Reading a minibinder interface on an RloB domain

An arginine sits on a strand of the target, an RloB domain-containing protein from Puniceicoccales, offering both a positive tip to pair with and a long stem to lie against. Here we compare variants of a 71-residue helical minibinder that covers it. The structures are computed, and every effect on binding comes from calculation rather than experiment.

Target sequence: MSRSNPFNQKTRQIQHTTLIVVEGDTELALVKYLRALCGRNCGTRVSPENAHGGSGDVVLEMAIKLGKDFDARACIYDMDRAPKLKKHIRKAKQLGIHEIKSTPCIEALLLEILGEKVPASTDDCKRAMQRILGEDSLTEIPTFEKYFPKELIERRKSEVPQLDVLMGLINRNSKK

Starting binder: QSLEEYAFRKAYQQMYKSALKKRKNGEADEFDEEFIKEFREKLKEALEEYKKEGKSGSKGSKLLKKLLKLN

A model of the two together, with the target as the first chain:
């Protein structure tokens, strides 16, 4: 068997690829954390891209433009800054872009995962999350490990719909 | 041509360029650095095979060299 050809079986096998465009640093760290929890047996190579605080329209535009060569595409954005342009909304649906919506904001999803009360307003969600974190910031994996340990994530995914969807995108080999 | 499309999926090239941009911005993480290393190793292997097959002047060889020069 030839061993000098880099395009033999293992280099010619097309690995499934997933683009996940996120609104900001917290969502980026969440995606990276969940990818790390999955390890090497995820069935897809996840490429997270940060919109650096852009609105839902910016997130969708990035997924539309950057994602054409990916096998799957997803967006994570806050509903308090939801997409407004019908063109983006229609195109996202047409392209099968998965939308992970946090109502009103990402802090609400995080509070729901923790089993905490979820306030209606963005400001109250952010304050509630801030009280839990103290001086910590959910912009790095070790901080996520501290507040959202693997056991919690696994227990809560069946009860938190948006987490379940997100984990299914990251761990393609997961079976329900 | 076909090999170029097959072996160098545009998604991988895009991921490579994105990881390099993140590195320039000080935003690259461990996964980005591992991907850059892994992808460059595959590019070098492919270039070596092109050389052995007498394809040093091919479009594939030029693409591989171009990608390896990216920073």
């Amino acid at each position: 068997m030839s061993r000098s050809n880099p395009f033999n079986q293992k280099t010619r096998q097309i690995q499934h690829t997933t683009l996940i465009v996120v609104e900001g640093d917290t969502e980026l760290a969440l995606v990276k954390y969940l990818r790390a929890l999955c390890g090497r047996n995820c069935g897809t190579r996840v490429s997270p891209e940060n919109a650096h605080g852009g609105s839902g329209d910016v997130v969708l535009e990035m997924a539309i433009k950057l994602g054409k060569d990916f096998d799957a595409r997803a967006c994570i954005y806050d509903m308090d800054r939801a997409p407004k342009l019908k063109k983006h909304i229609r195109k996202a649906k047409q392209l099968g872009i998965h939308e992970i919506k946090s109502t009103p904001c990402i802090e609400a999803l995080l509070l729901e995962i923790l089993g905490e009360k979820v306030p209606a307003s963005t400001d109250d969600c952010k304050r509630a999350m801030q009280r839990i974190l103290g001086e910590d910031s959910l912009t790095e994996i070790p901080t996520f490990e501290k507040y959202f340990p693997k056991e919690l994530i696994e227990r809560r995914k069946s009860e938190v719909p948006q987490l379940d969807v997100l984990m299914g995108l990251i761990n393609r080999n997961s079976k329900k | 041509q076909s090999l170029e499309e097959y072996a160098f999926r545009k998604a991988y090239q895009q991921m490579y360029k994105s990881a390099l941009k993140k590195r320039k911005n000080g935003e690259a993480d461990e996964f980005d650095e591992e991907f850059i290393k892994e992808f460059r190793e595959k590019l070098k292997e492919a270039l070596e095979e092109y050389k052995k097959e007498g394809k040093s002047g091919s479009k594939g060889s030029k693409l591989l060299k171009k990608l390896l020069k990216l920073n």

Each variant is built from the best design so far, the incumbent, and compared with it. Changes are always to the binder.

Binder Tyr6, in the first helix, rests on target Ile14, while binder Glu34, in the third, pairs with target Arg40. Does Y6F+E34Q gain or lose affinity?

Prediction: It loses affinity, and no reliable bound arrangement emerges. The missing hydroxyl, the missing charge or both could be responsible.

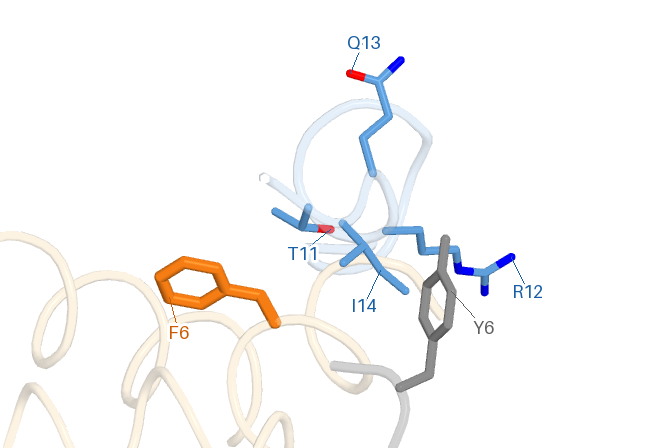
Y6F overlaid on the earlier pose near target Arg12 and Ile14, with the old side chain gray, the new one orange and target residues blue. These views use one predicted model apiece and draw its polar contacts as dashes; the description keeps to bonds found in a majority of the models.

Binder Arg9, in a loop, touches the target's Ile14, Asp69 backbone and Asp71, and binder Glu38 pairs with that strand arginine, target Arg45. Does R9W+E38W weaken or strengthen the association?

Prediction: It weakens it. The binder's placement becomes uncertain, plausibly because two salt bridges give way to bulky, neutral rings.

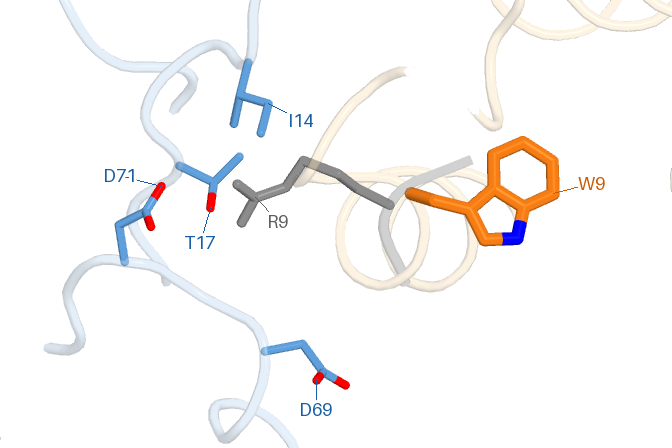
R9W overlaid on the earlier pose near target Ile14, Asp69 and Asp71.

Binder Tyr12, in the second helix, lies against target Thr17, and binder Ala46, in the third, against target Phe7. Is it true that Y12D+A46L binds more poorly than the incumbent?

Prediction: No, it binds more strongly and becomes the incumbent. Binder Asp12 only grazes target Thr17, and binder Leu46 has no lasting partner. The binder shifts, however, bringing its Met15 onto target Thr17 and its Phe31 onto target Ala36, which may explain the gain.

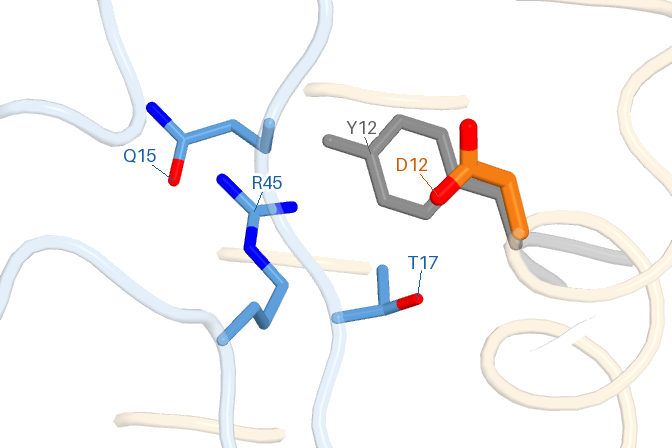
Y12D beside target Gln15, Thr17 and Arg45.

In this pose, the binder's third helix brushes target Thr11 with Lys42 and bridges to target Arg12 with Glu49. What does K42A+E49L do to affinity?

Prediction: It raises it, and both changes carry forward. Binder Ala42 meets target Arg12, binder Leu49 and Glu4 meet target Phe7, and binder Leu3 forms a backbone hydrogen bond with target Lys10. Removing a positive charge near an arginine may help, as may the added nonpolar contact.

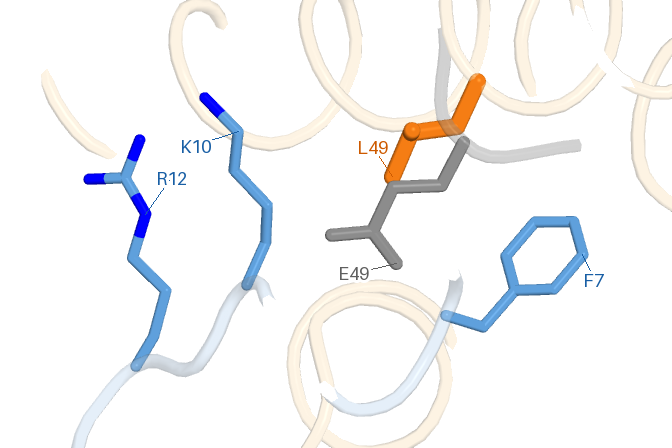
E49L beside target Phe7, Lys10 and Arg12.

Binder Gln14, in the second helix, hydrogen-bonds to the target's Leu66 backbone and touches its Phe70, while binder Glu38 pairs with target Arg45. Does Q14E+E38D gain or lose affinity?

Prediction: It loses a great deal. Binder Asp38 bridges to target Arg12 and Arg45, but binder Glu14 gives up the hydrogen bond and sits near target Asp69. Repulsion between those two acids is a likely contributor.

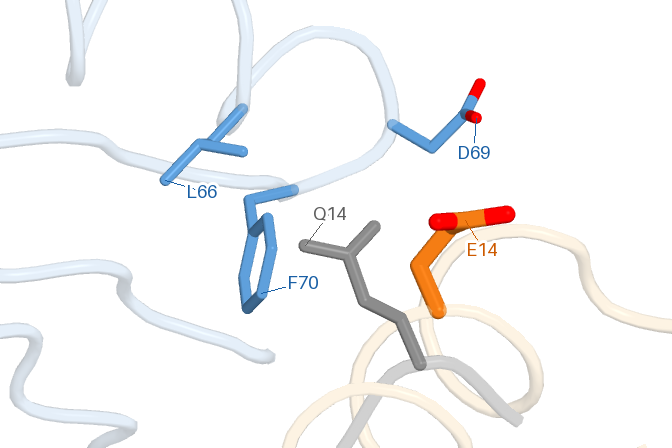
Q14E beside target Leu66, Asp69 and Phe70.

At the binder's tip, Gln1 hydrogen-bonds to the target backbone at Arg12 and Ile14 and leans on the latter. Does Q1M weaken or strengthen the association?

Prediction: It weakens it. Methionine keeps the packing and the bond to target Arg12, but the bond to target Ile14 disappears, as does binder Arg9's contact there. The glutamine amide probably helps secure this target loop.

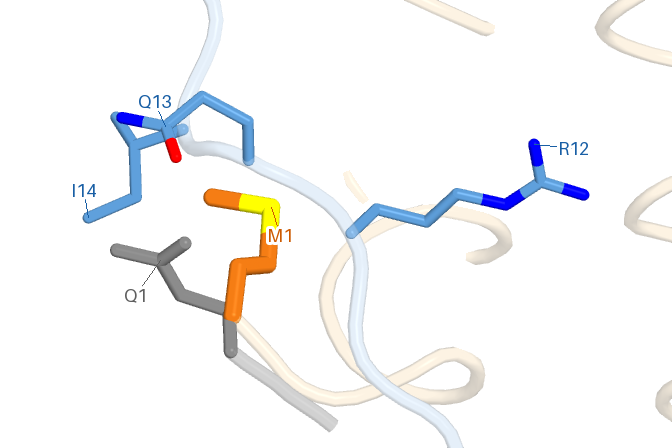
Q1M beside target Arg12, Gln13 and Ile14.

On the binder's third helix, Phe35 lies against target Arg45, and Glu45 pairs with target Arg12. Is F35K+E45Q a poorer binder than the incumbent?

Prediction: Yes, it binds more poorly. Binder Lys35 puts a positive charge beside target Arg45, binder Gln45 has no stable contact, and binder Leu3 leaves target Lys10 and Arg12. Repulsion and the lost salt bridge could both matter.

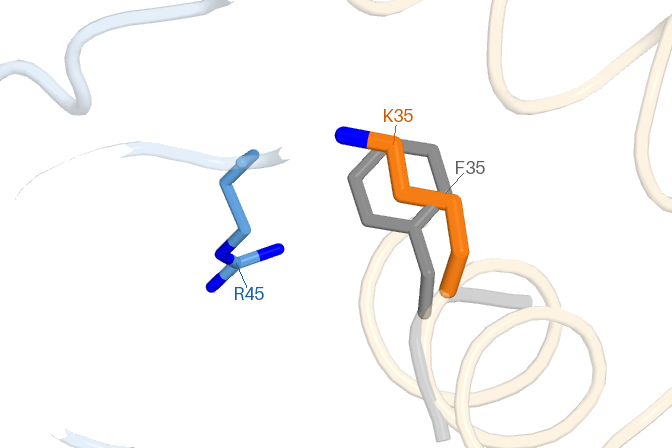
F35K beside target Arg45.

Binder Lys10 touches target Asp69, and binder Phe31, early in the third helix, spreads across target Arg35, Ala36, Gly39 and Arg40. What does K10R+F31L do to affinity?

Prediction: It lowers it sharply. Binder Arg10 still touches target Asp69, but binder Leu31 reaches only target Arg35. Losing the ring's broad coverage seems the likelier cause, though neither change is tested alone.

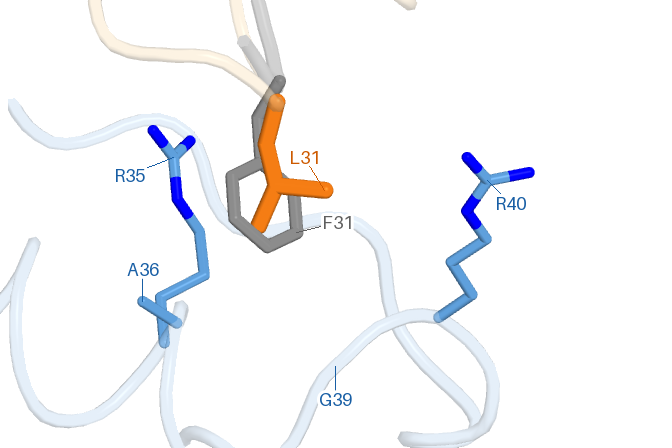
F31L beside target Arg35, Ala36, Gly39 and Arg40.

The incumbent still has its Glu45 paired with target Arg12. Does E45K gain or lose affinity?

Prediction: It loses heavily. The lysine finds no steady partner, and binder Leu3 again lets go of target Lys10 and Arg12. Since the glutamine variant shows the same losses, the salt bridge probably helps hold this target loop against the binder.

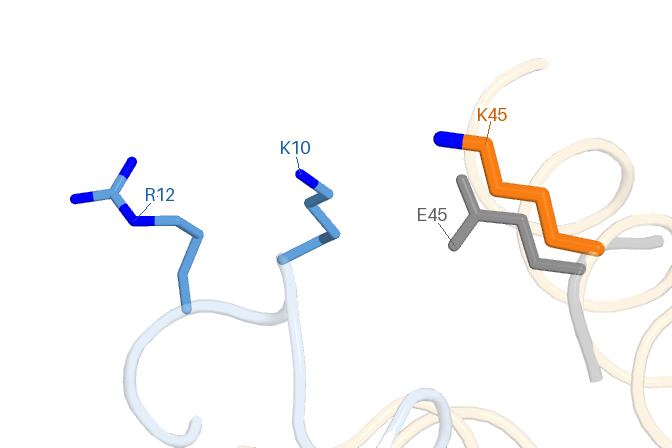
E45K beside target Lys10 and Arg12.

Binder Asp12 makes only glancing contact with target Thr17. Does D12Y, a return to the starting residue, weaken or strengthen the association?

Prediction: It strengthens it, giving a new incumbent. The tyrosine lies against target Ile14, Thr17 and Arg45 and hydrogen-bonds to the target's Gln15 backbone, apparently filling space that aspartate cannot. This suggests that Y12D+A46L succeeds despite its aspartate, although the surrounding sequence now differs.

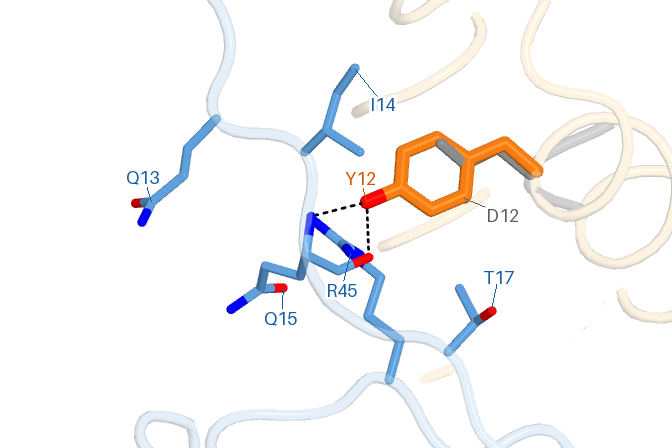
D12Y beside target Ile14, Gln15, Thr17 and Arg45.

Binder Phe35 rests on target Arg45, and binder Ala42 on target Arg12. Is it true that F35L+A42D binds more poorly?

Prediction: Yes, binding is weaker. Binder Leu35 still meets target Arg45, and binder Asp42 even adds a salt bridge to target Arg12, though binder Leu3 loses touch with that arginine. The contacts offer no clear explanation.

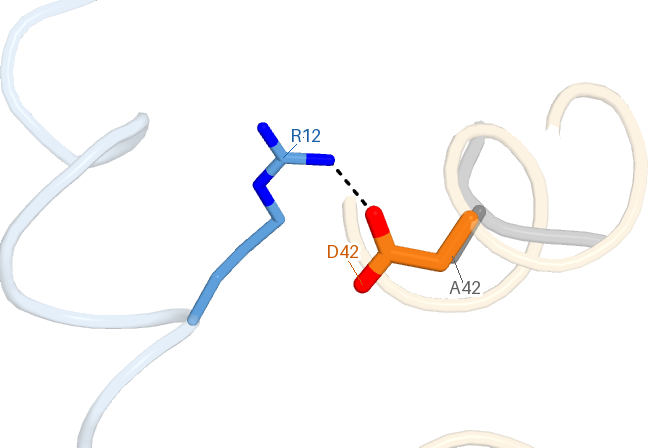
A42D beside target Arg12.

Binder Tyr6 now touches target Arg12 and Ile14, while binder Lys22, in the second helix, hydrogen-bonds to the backbone of target Pro48. What does Y6F+K22I do to affinity?

Prediction: It lowers it greatly, leaving no trustworthy pose. Isoleucine cannot replace lysine's side-chain hydrogen bond. Y6F appears in both this and an earlier weaker variant, but never alone, so its share is unknown.

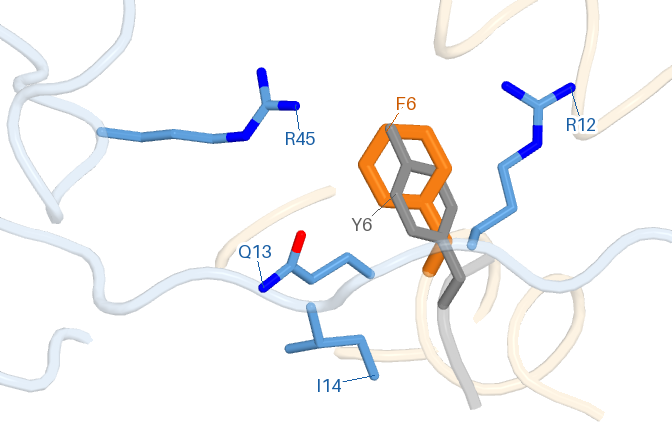
Y6F overlaid on the earlier pose near target Arg12, Ile14 and Arg45.

The ring of binder Phe35 lies against target Arg45, a residue that could also pair with an acid. Does F35E gain or lose affinity?

Prediction: It loses a great deal, and the binder cannot be placed with confidence. Opposite charge is apparently no substitute for a flat, nonpolar face, a reading that also fits the lysine and leucine variants.

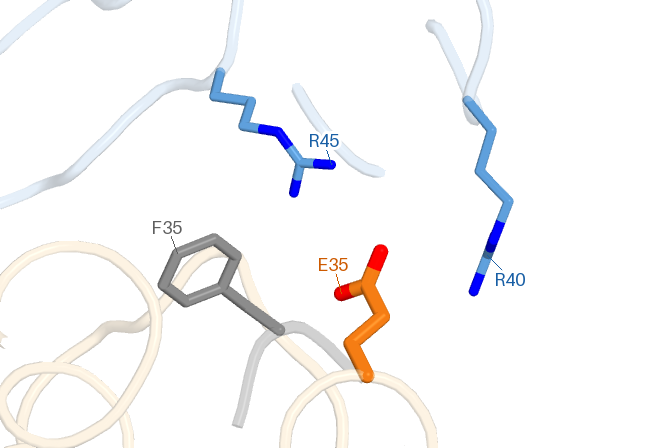
F35E overlaid on the earlier pose near target Arg40 and Arg45.

Binder Gln1 holds the target backbone at Arg12 and Ile14, and binder Ala11, in the second helix, sits against target Thr17 and Asp69. Does Q1Y+A11Y weaken or strengthen the association?

Prediction: It weakens it severely, with no dependable pose to inspect. Tyrosine may be too large for the alanine's space, and losing the glutamine amide may add to the cost.

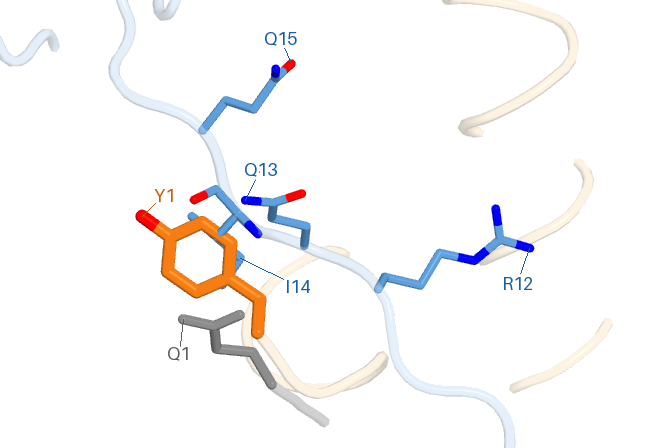
Q1Y overlaid on the earlier pose near target Arg12 through Gln15.

Binder Asp29, in a loop, pairs with target Arg35, and binder Phe31 covers target Arg35, Ala36 and Gly39. Is D29Y+F31Q a poorer binder than the incumbent?

Prediction: Yes, far poorer, and its position on the target is unresolved. Removing a salt bridge and an aromatic contact together probably loosens the hold on this target helix.

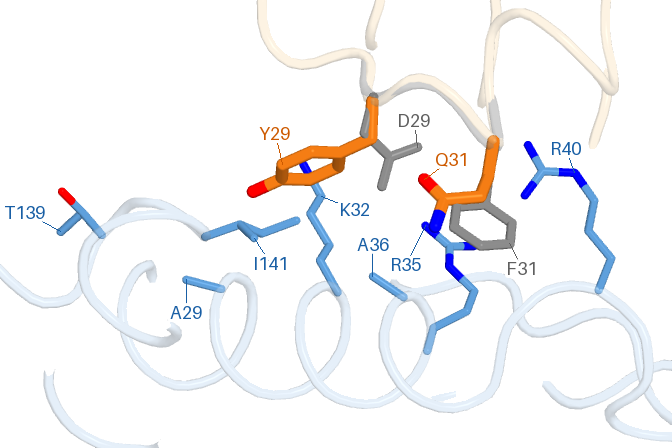
D29Y+F31Q overlaid on the earlier pose near target Lys32, Arg35, Ala36 and Arg40.

Binder Gln14 still bonds to the target's Leu66 backbone and touches its Phe70. What does Q14F do to affinity?

Prediction: Nothing meaningful, so the incumbent stays. The ring settles against target Glu49, Leu66 and Phe70, and this wider packing may offset the lost hydrogen bond.

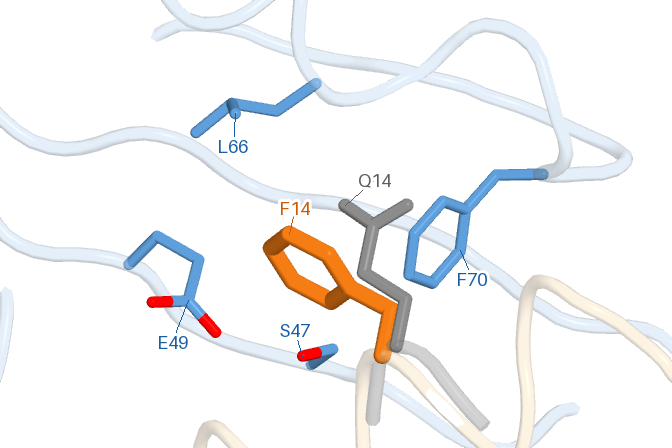
Q14F beside target Ser47, Glu49, Leu66 and Phe70.

Binder Lys52, in the third helix, has no persistent contact with the target. Does K52N gain or lose affinity?

Prediction: Neither; affinity is conserved, and the change is not kept. Asparagine also lacks a partner, as expected for a position outside the interface.

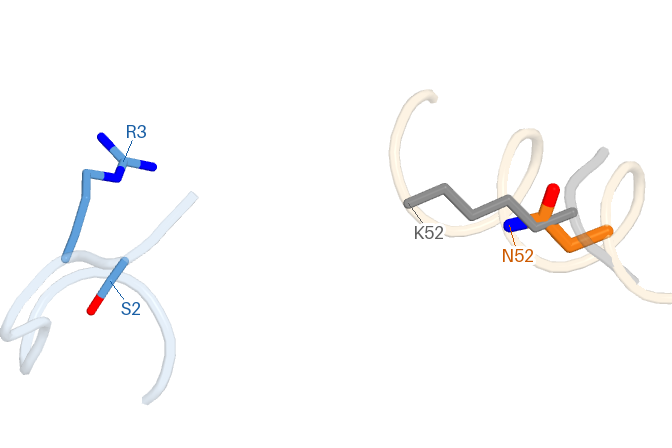
K52N shown with target Ser2 and Arg3.

Binder Glu34 pairs with target Arg40, while binder Leu49 no longer has a regular partner in the incumbent. Does E34Y+L49I weaken or strengthen the association?

Prediction: It weakens it greatly, and no convincing pose remains. Losing the salt bridge is a plausible cause, consistent with Y6F+E34Q, though the beta-branched isoleucine may also suit the helix less well.

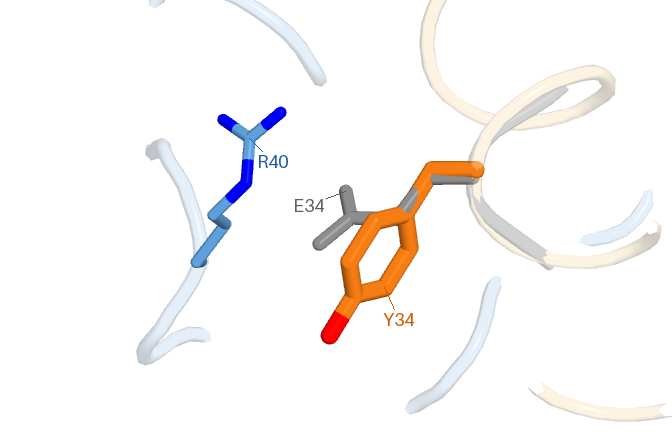
E34Y overlaid on the earlier pose near target Arg40.

The best design overall is the incumbent produced by D12Y. It differs from the start by K42A+A46L+E49L and is predicted to bind far better. Neither new leucine touches the target steadily in the final model, so direct contacts leave their role unexplained.

Final binder: QSLEEYAFRKAYQQMYKSALKKRKNGEADEFDEEFIKEFREALKELLELYKKEGKSGSKGSKLLKKLLKLN

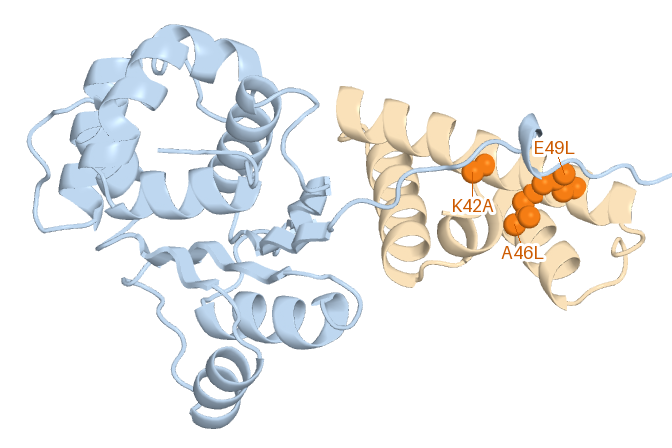
The final complex, with the target pale blue, the binder pale orange and side chains that differ from the start as orange spheres.

So what does this target want? The predictions favor meeting its arginines with both acids and rings. Binder Asp29, Glu34, Glu38 and Glu45 pair with target Arg35, Arg40, Arg45 and Arg12, respectively. Binder Tyr12 and Phe35 lie against target Arg45, and binder Phe31 covers the helix around target Ala36. The clearest evidence, from single changes, supports the binder's Tyr12, Phe35 and Glu45, along with its hydrogen-bonding Gln1.

Paired changes suggest, less firmly, keeping alanine at binder positions 11 and 42, arginine at 9 to meet target Asp71, and hydrogen-bond donors at 6 and 22. Binder position 14 accepts glutamine or phenylalanine, and position 52 lysine or asparagine. The predictions disfavor placing like charges beside target Asp69 or Arg45, removing the acids that face the target's arginines, and trading the interface rings for smaller or charged side chains.